# Interface variants of a minibinder against limonene-1,2-epoxide hydrolase

Target, limonene-1,2-epoxide hydrolase from Actinomycetota: MTDQASQLTTDVDNIRAVETFLYALQDEDFDTADGLLADNAEWHNVGYPTIRGRQRIIGLMRRGQGRLGFEVKVHRIAADGSSVLTERTDALVFGPVRLQFWVCGTFEVHAGRITLWRDYFDTLDFLKATVRGLVATVFPSLRPTM

Starting design, a 64-residue minibinder: MKVYTVEDLKELLRRLEAEQAAGPTPETDFKIFVLHIGLHVAAPLPEEEANRFANIFYHYFLDN

The two are predicted to dock like this:
């Protein structure tokens, strides 16, 4: 009973940490996001170079403020101990361009802080999002929505 | 005013990655991050369209 209750509380706390982190990024609240990353956090976008270290991750993100927008809608989220899995729709927004795509991402959370953020996105889905985003710069009625 | 192409973005990426290896900064990290996005976006496009995108992309992210 006690061990089971402790596991469930940890799972809820880890889910909250990940949700708070993602929505903080959407809101450009990088102070909140900074507080949720471990010093040794790693950010993996599979197929692209890894960004290692809290200061580097947040420093990059602060430079993006007002230049690269991020929107997120979490469809499913679940935790099993330190591991948190998400199914999301993300959007990257810059000027008239909106790239919206499905992503599955995994997080590791230790002592209330994210140590790993690894995103997997379907290459075909990303290609479709790219084409639609570019067409929408000419025909705004085709712009995807969340 | 110079018109930037996909090849110009590729060359800039190589230069910035060398700078990052010598000493990362938030600005070099950001530019490299968005360049990978931009080059991925441009890759499946026909050459003319890819270069039009590259020029717009440069002015949004890389033109100081």
């Amino acid at each position: 009973m006690t061990d089971q209750a402790s596991q469930l509380t940890t799972d809820v706390d880890n889910i909250r940490a990940v949700e708070t982190f993602l929505y903080a990024l959407q809101d450009e609240d990088f102070d909140t996001a900074d507080g949720l990353l471990a010093d040794n956090a790693e950010w993996h976008n599979v197929g692209y170079p890894t960004i290692r270290g809290r200061q580097r991750i947040i420093g990059l993100m602060r430079r993006g403020q007002g230049r690269l927008g991020f929107e997120v809608k979490v469809h499913r989220i679940a935790a099993d101990g330190s591991s948190v899995l998400t199914e999301r729709t993300d959007a990257l927004v810059f000027g008239p361009v909106r790239l919206q795509f499905w992503v599955c991402g995994t997080f590791e959370v230790h002592a209330g802080r994210i140590t790993l953020w690894r995103d997997y996105f379907d290459t075909l889905d990303f290609l479709k999002a790219t084409v639609r985003g570019l067409v929408a710069t000419v025909f705004p009625s085709l712009r995807p929505t969340m | 005013m110079k018109v930037y192409t996909v090849e110009d973005l590729k060359e800039l990426l190589r230069r910035l990655e060398a700078e990052q290896a010598a000493g990362p900064t938030p600005e070099t990290d950001f530019k490299i991050f968005v360049l990978h996005i931009g080059l991925h976006v441009a890759a499946p496009l026909p050459e003319e369209e890819a270069n039009r995108f590259a020029n717009i992309f440069y002015h949004y992210f890389l033109d100081n």

The site on the target was a largely hydrophobic surface that included W43, Y48, L60, L68, F94, F126 and L134, bordered by three arginines, R56, R63 and R67. Helix 2 of the binder ran from these arginines toward target L127 and T130, while helix 3 lay against target F94 and the loop that follows it. All structures and effects on binding described here came from computation, and none was measured. Each mutant was made from, and compared with, the running best, initially the starting design.

## Helix 2 and its flanking contacts

The first mutant carried L45→P, in the binder loop after helix 2, where the leucine only grazed target L134. It ranked far lower than the starting design, and no reliable bound arrangement emerged. So slight a contact hardly explained the loss; proline may instead have restricted the backbone of the turn leading to helix 3.

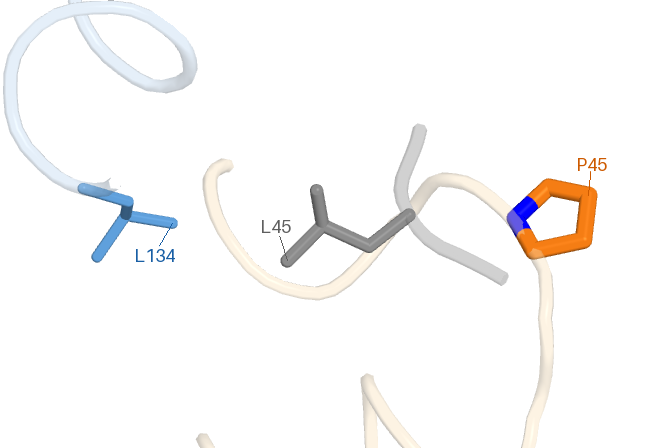
The L45→P change near target L134, with the old side chain in gray, the new one in orange and the target residue in blue. The close-ups each come from a single predicted structure, whose polar contacts are dashed; the text counts only contacts that most of the models share.

E27→Y/Y60→R replaced a helix 2 glutamate that formed salt bridges with target R63 and R67, along with a helix 3 tyrosine that rested on target G95 and P96. Predicted affinity was much lower, and the binder could not be placed with confidence. Removing an acid and adding a base near the target's arginines was plausibly unfavorable, although neither change was tested alone.

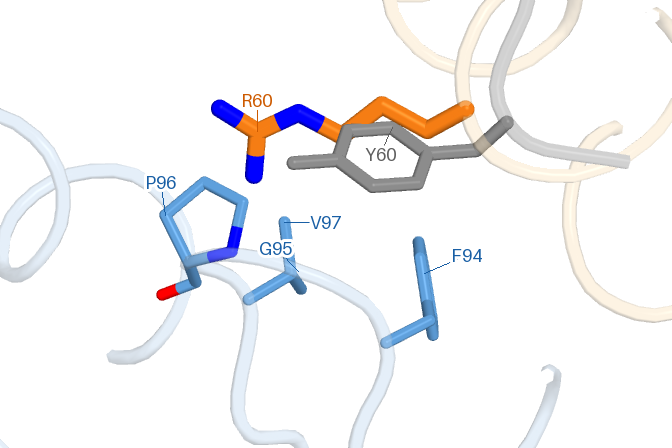
Y60→R, superimposed on the earlier design's pose, with target F94, G95, P96 and V97.

In V34→Y, the original helix 2 valine made only marginal contact with target L68. The change was predicted to diminish binding sharply and left the complex poorly defined. There was probably too little room for a large ring in place of the compact valine.

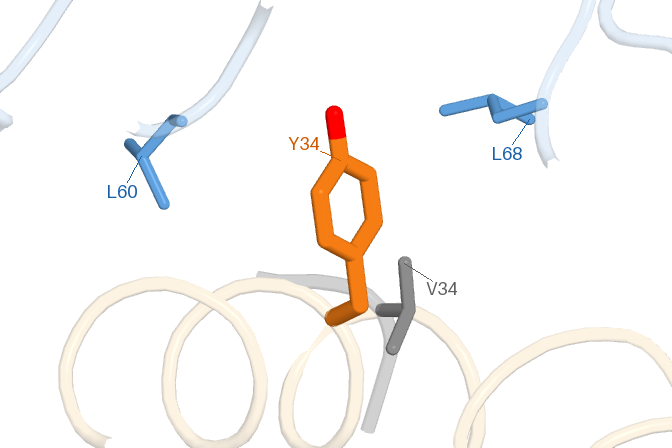
V34→Y beside target L60 and L68.

F33→I altered the neighboring phenylalanine, which nestled against target W43, L60 and L68. This mutant ranked far below the running best, with no dependable binding mode. Because isoleucine is also nonpolar, the result suggested that this patch needed the reach and flat shape of the ring as well as its hydrophobicity.

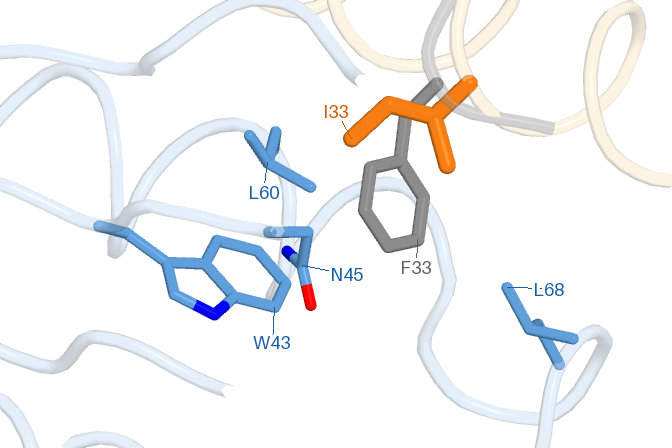
F33→I among target W43, N45, L60 and L68.

F33→H/L45→G exchanged the same phenylalanine together with the loop leucine near target L134. Predicted affinity fell steeply, and the binder's position became uncertain. A polar ring may have suited the hydrophobic patch poorly, and glycine may have loosened the loop, but this pair could not distinguish the two effects.

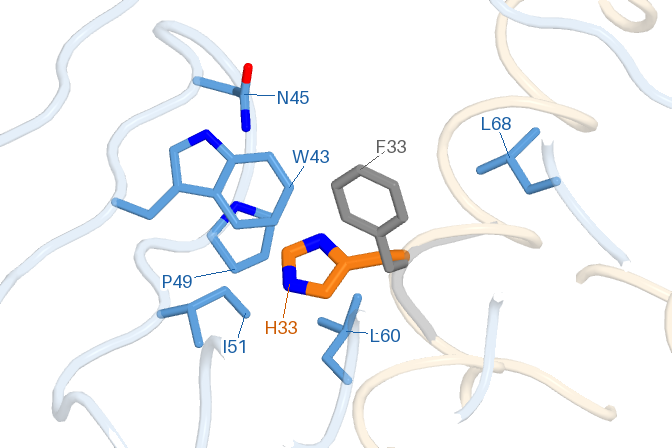
F33→H, overlaid on the earlier design's pose, with nearby target residues including W43, L60 and L68.

## The end of helix 2 and the face of helix 3

H40→K/P44→A changed two residues toward the end of helix 2. Binder H40 had hydrogen-bonded to target Y48 and leaned on both Y48 and F126, while binder P44 touched target L127. The mutant ranked higher and became the running best, so both changes were carried forward. K40 lay against Y48 without the hydrogen bond or the F126 contact, and A44 still met L127, so the contacts did not explain the gain. Alanine may have favored a more regular helix than proline, but its contribution could not be separated from that of the lysine.

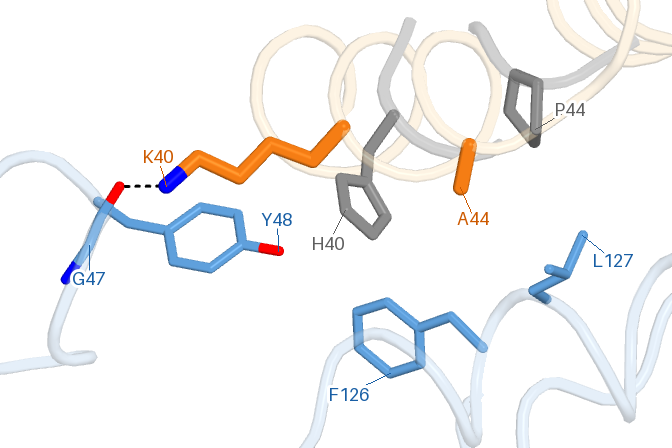
H40→K/P44→A with target G47, Y48, F126 and L127.

F53→R replaced a helix 3 phenylalanine that, in the new running best, only brushed target F94 and L134. Binding was predicted to diminish greatly. The arginine made glancing contacts with target L134 and T137, and the distant binder P26 lost contact with target R63. The phenylalanine may have supported the binder's own packing, a role that a charged side chain would fill poorly.

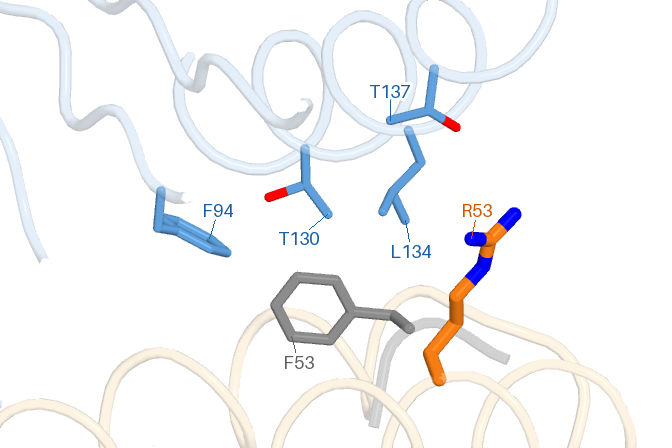
F53→R near target F94, T130, L134 and T137.

V41→P/F61→Y involved helices 2 and 3. Binder V41 sat against target F126 and T130, while binder F61 contacted target R67, L68 and F94 and made a backbone hydrogen bond to R67. The pair ranked far lower and gave no trustworthy model of the complex. Proline could have distorted helix 2, the added hydroxyl could have been hard to accommodate at position 61, or both.

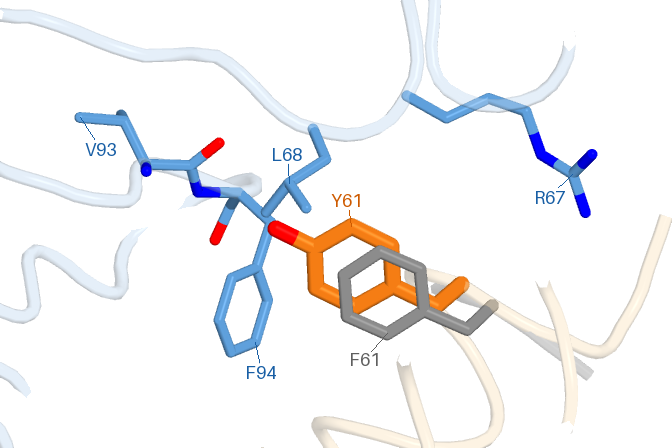
F61→Y, superimposed on the earlier design's pose, with target R67, L68, V93 and F94.

## The arginine border and the loop after F94

Q20→D lay in binder helix 1, where the glutamine just reached target R56. Predicted affinity was far lower than for the running best. The aspartate made no persistent contact with the target, and binder P24, P26 and F30 lost their respective contacts with target R56, G59 and L68. Although an acid near an arginine might seem attractive, aspartate is short and a poor helix former, and it may have shifted this end of the binder.

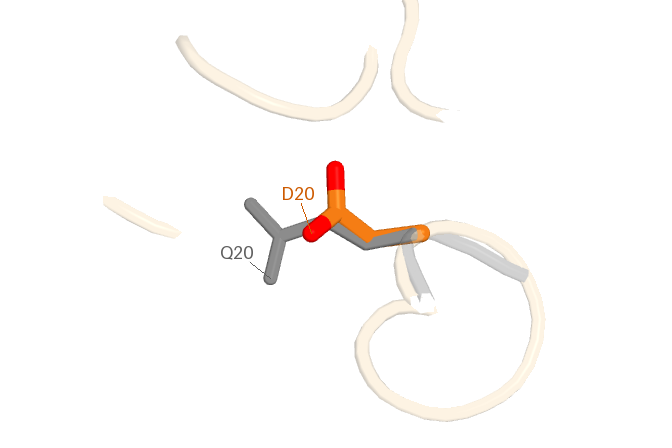
Q20→D, with the old binder overlaid on the new pose and no target residue near enough to be drawn.

D29→Y/A44→L removed a helix 2 aspartate that formed a salt bridge with target R56 and touched L60, and enlarged the alanine facing target L127. Together the changes were predicted to diminish binding severely, and no convincing placement was found. Loss of the charge pair was a likely contributor, though either larger side chain might also have caused crowding.

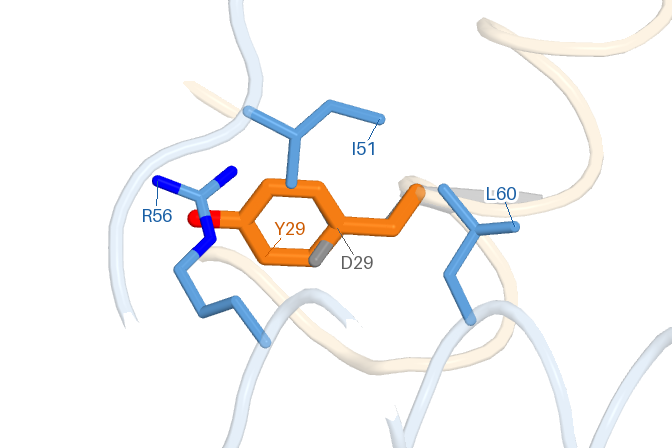
D29→Y, laid over the earlier design's pose, with target I51, R56 and L60.

In F30→I/I56→V, the helix 2 phenylalanine had been surrounded by target L60, R63, G64, R67 and L68, whereas the helix 3 isoleucine had no lasting contact with the target. The mutant ranked much lower, and its binding mode was unresolved. The extensive contacts of F30 made loss of that ring the likelier cause, although it was not isolated.

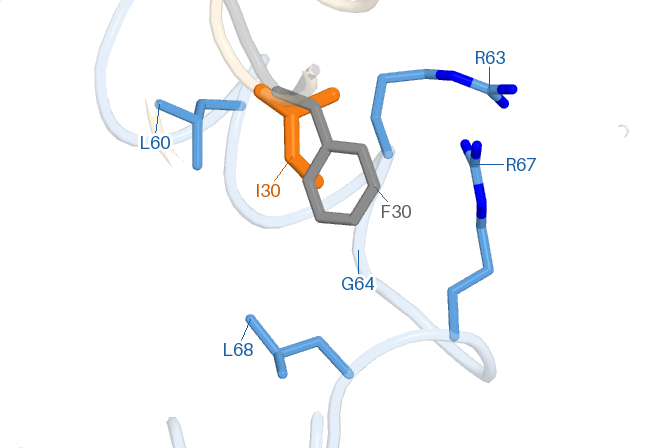
F30→I, superimposed on the earlier design's pose, among target L60, R63, G64, R67 and L68.

I56→W changed only that helix 3 isoleucine, which had no regular partner on the target. It was predicted to boost binding and was carried forward in the running best. The tryptophan lay against target F94, P96 and V97; in addition, binder I37 now met target F94, and binder K40 reached target F126. The large indole apparently spanned a gap to a hydrophobic patch beyond the reach of isoleucine.

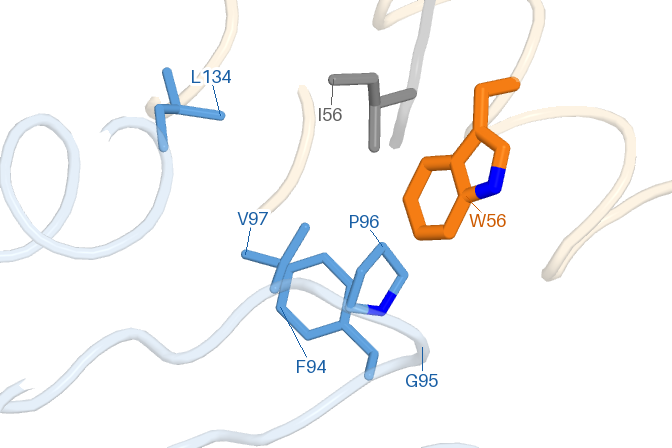
I56→W with target F94, G95, P96, V97 and L134.

## The aromatic contacts around target R67 and L68

P24→A/F30→W replaced a loop proline resting on target R56 and the phenylalanine lodged among target L60, R63, G64, R67 and L68. It ranked lower than the running best. A24 only skimmed R56, and W30 kept the old ring's partners except L60. Binder P26 and D29 also lost their packing against target G59 and L60, respectively, and binder F61 lost its backbone hydrogen bond. The larger ring seemed to fit at some cost to its surroundings, though a more flexible loop could also have contributed.

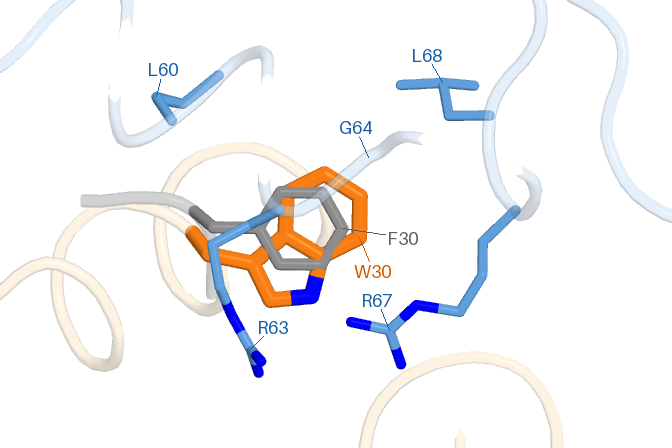
F30→W among target L60, R63, G64, R67 and L68.

F33→H, now on its own, again replaced the ring that contacted target W43, L60 and L68. Predicted affinity was much lower, and no well-defined complex resulted. The histidine was therefore unfavorable in this background without any change at binder L45. Taken with F33→I, this suggested a need for a ring that was both large and nonpolar.

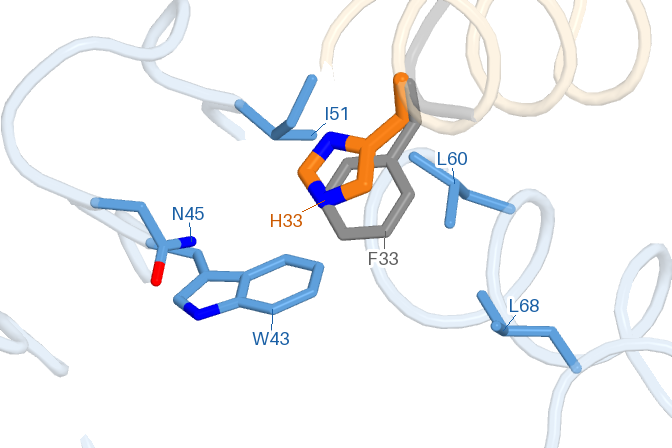
F33→H, overlaid on the earlier design's pose, with target W43, N45, I51, L60 and L68.

V41→S/F61→Q put polar groups in place of a valine then touching target L99 and T130 and a phenylalanine set against target R67, L68 and F94. This combination ranked far lower. S41 touched and hydrogen-bonded to T130 but lost L99, while Q61 hydrogen-bonded to the R67 backbone and packed only against F94. Binder A44 regained contact with target L127, but binder Y60 lost its packing and hydrogen bond with target R67. The new hydrogen bonds apparently did not compensate for the lost nonpolar contact.

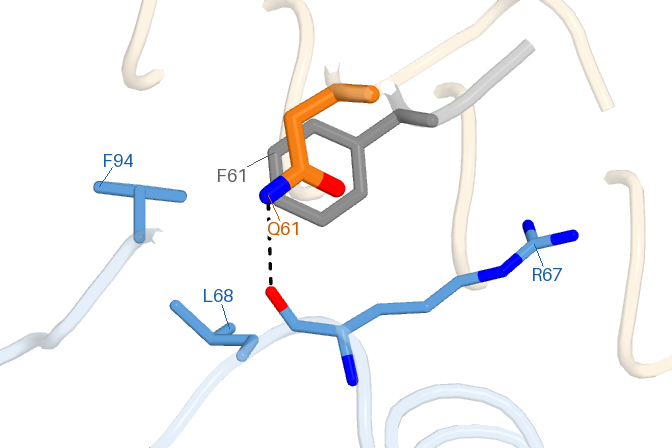
F61→Q beside target R67, L68 and F94.

F30→R/Y60→I exchanged the phenylalanine lying over target G64 and its neighbors, along with a tyrosine that contacted target R67, F94 and G95 and hydrogen-bonded to the backbones of R67 and G95. The changes were predicted to diminish binding greatly, leaving no credible bound position. Arginine may have been repelled by target R63 and R67, and isoleucine lacked the tyrosine's ring and hydroxyl; their separate effects remained unknown.

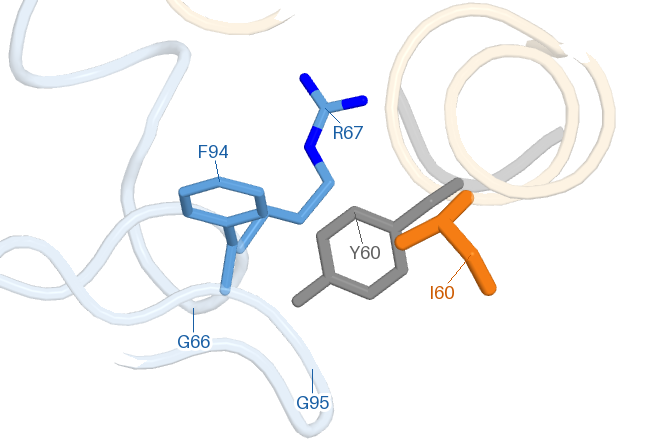
Y60→I, laid over the earlier design's pose, with target G66, R67, F94 and G95.

## The interface as a whole

The best design overall carried H40→K/P44→A/I56→W and ranked far higher than the start.

Its sequence: MKVYTVEDLKELLRRLEAEQAAGPTPETDFKIFVLHIGLKVAAALPEEEANRFANWFYHYFLDN

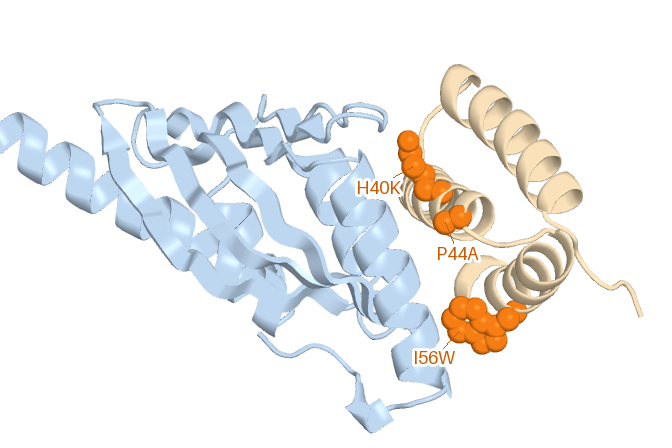
The final complex, with the target in pale blue, the binder in pale orange and the side chains that differ from the start as orange spheres.

The predictions favored a binder that covered the target's hydrophobic surface with aromatic side chains. On helix 2, these were phenylalanines at position 30, over target G64 and L68, and position 33, against target W43 and L60. On helix 3, tryptophan at 56 reached target F94, P96 and V97, alongside binder F57, Y60 and F61. The favored design also had an acid at 29 paired with target R56, a small nonpolar residue at 41, and K40 together with A44. Single changes supported F33 and W56 directly, whereas the evidence for positions 29, 30, 41, 60 and 61 came from paired changes.

The predictions disfavored smaller or more polar replacements for the aromatic contacts, proline at 45 or (in a pair) at 41, tyrosine at 34, arginine at 53 and aspartate at 20. Binder Q20, V34, L45 and F53 scarcely touched the target when they were changed, yet each replacement was costly, so light contact was no sign that a position could be varied freely.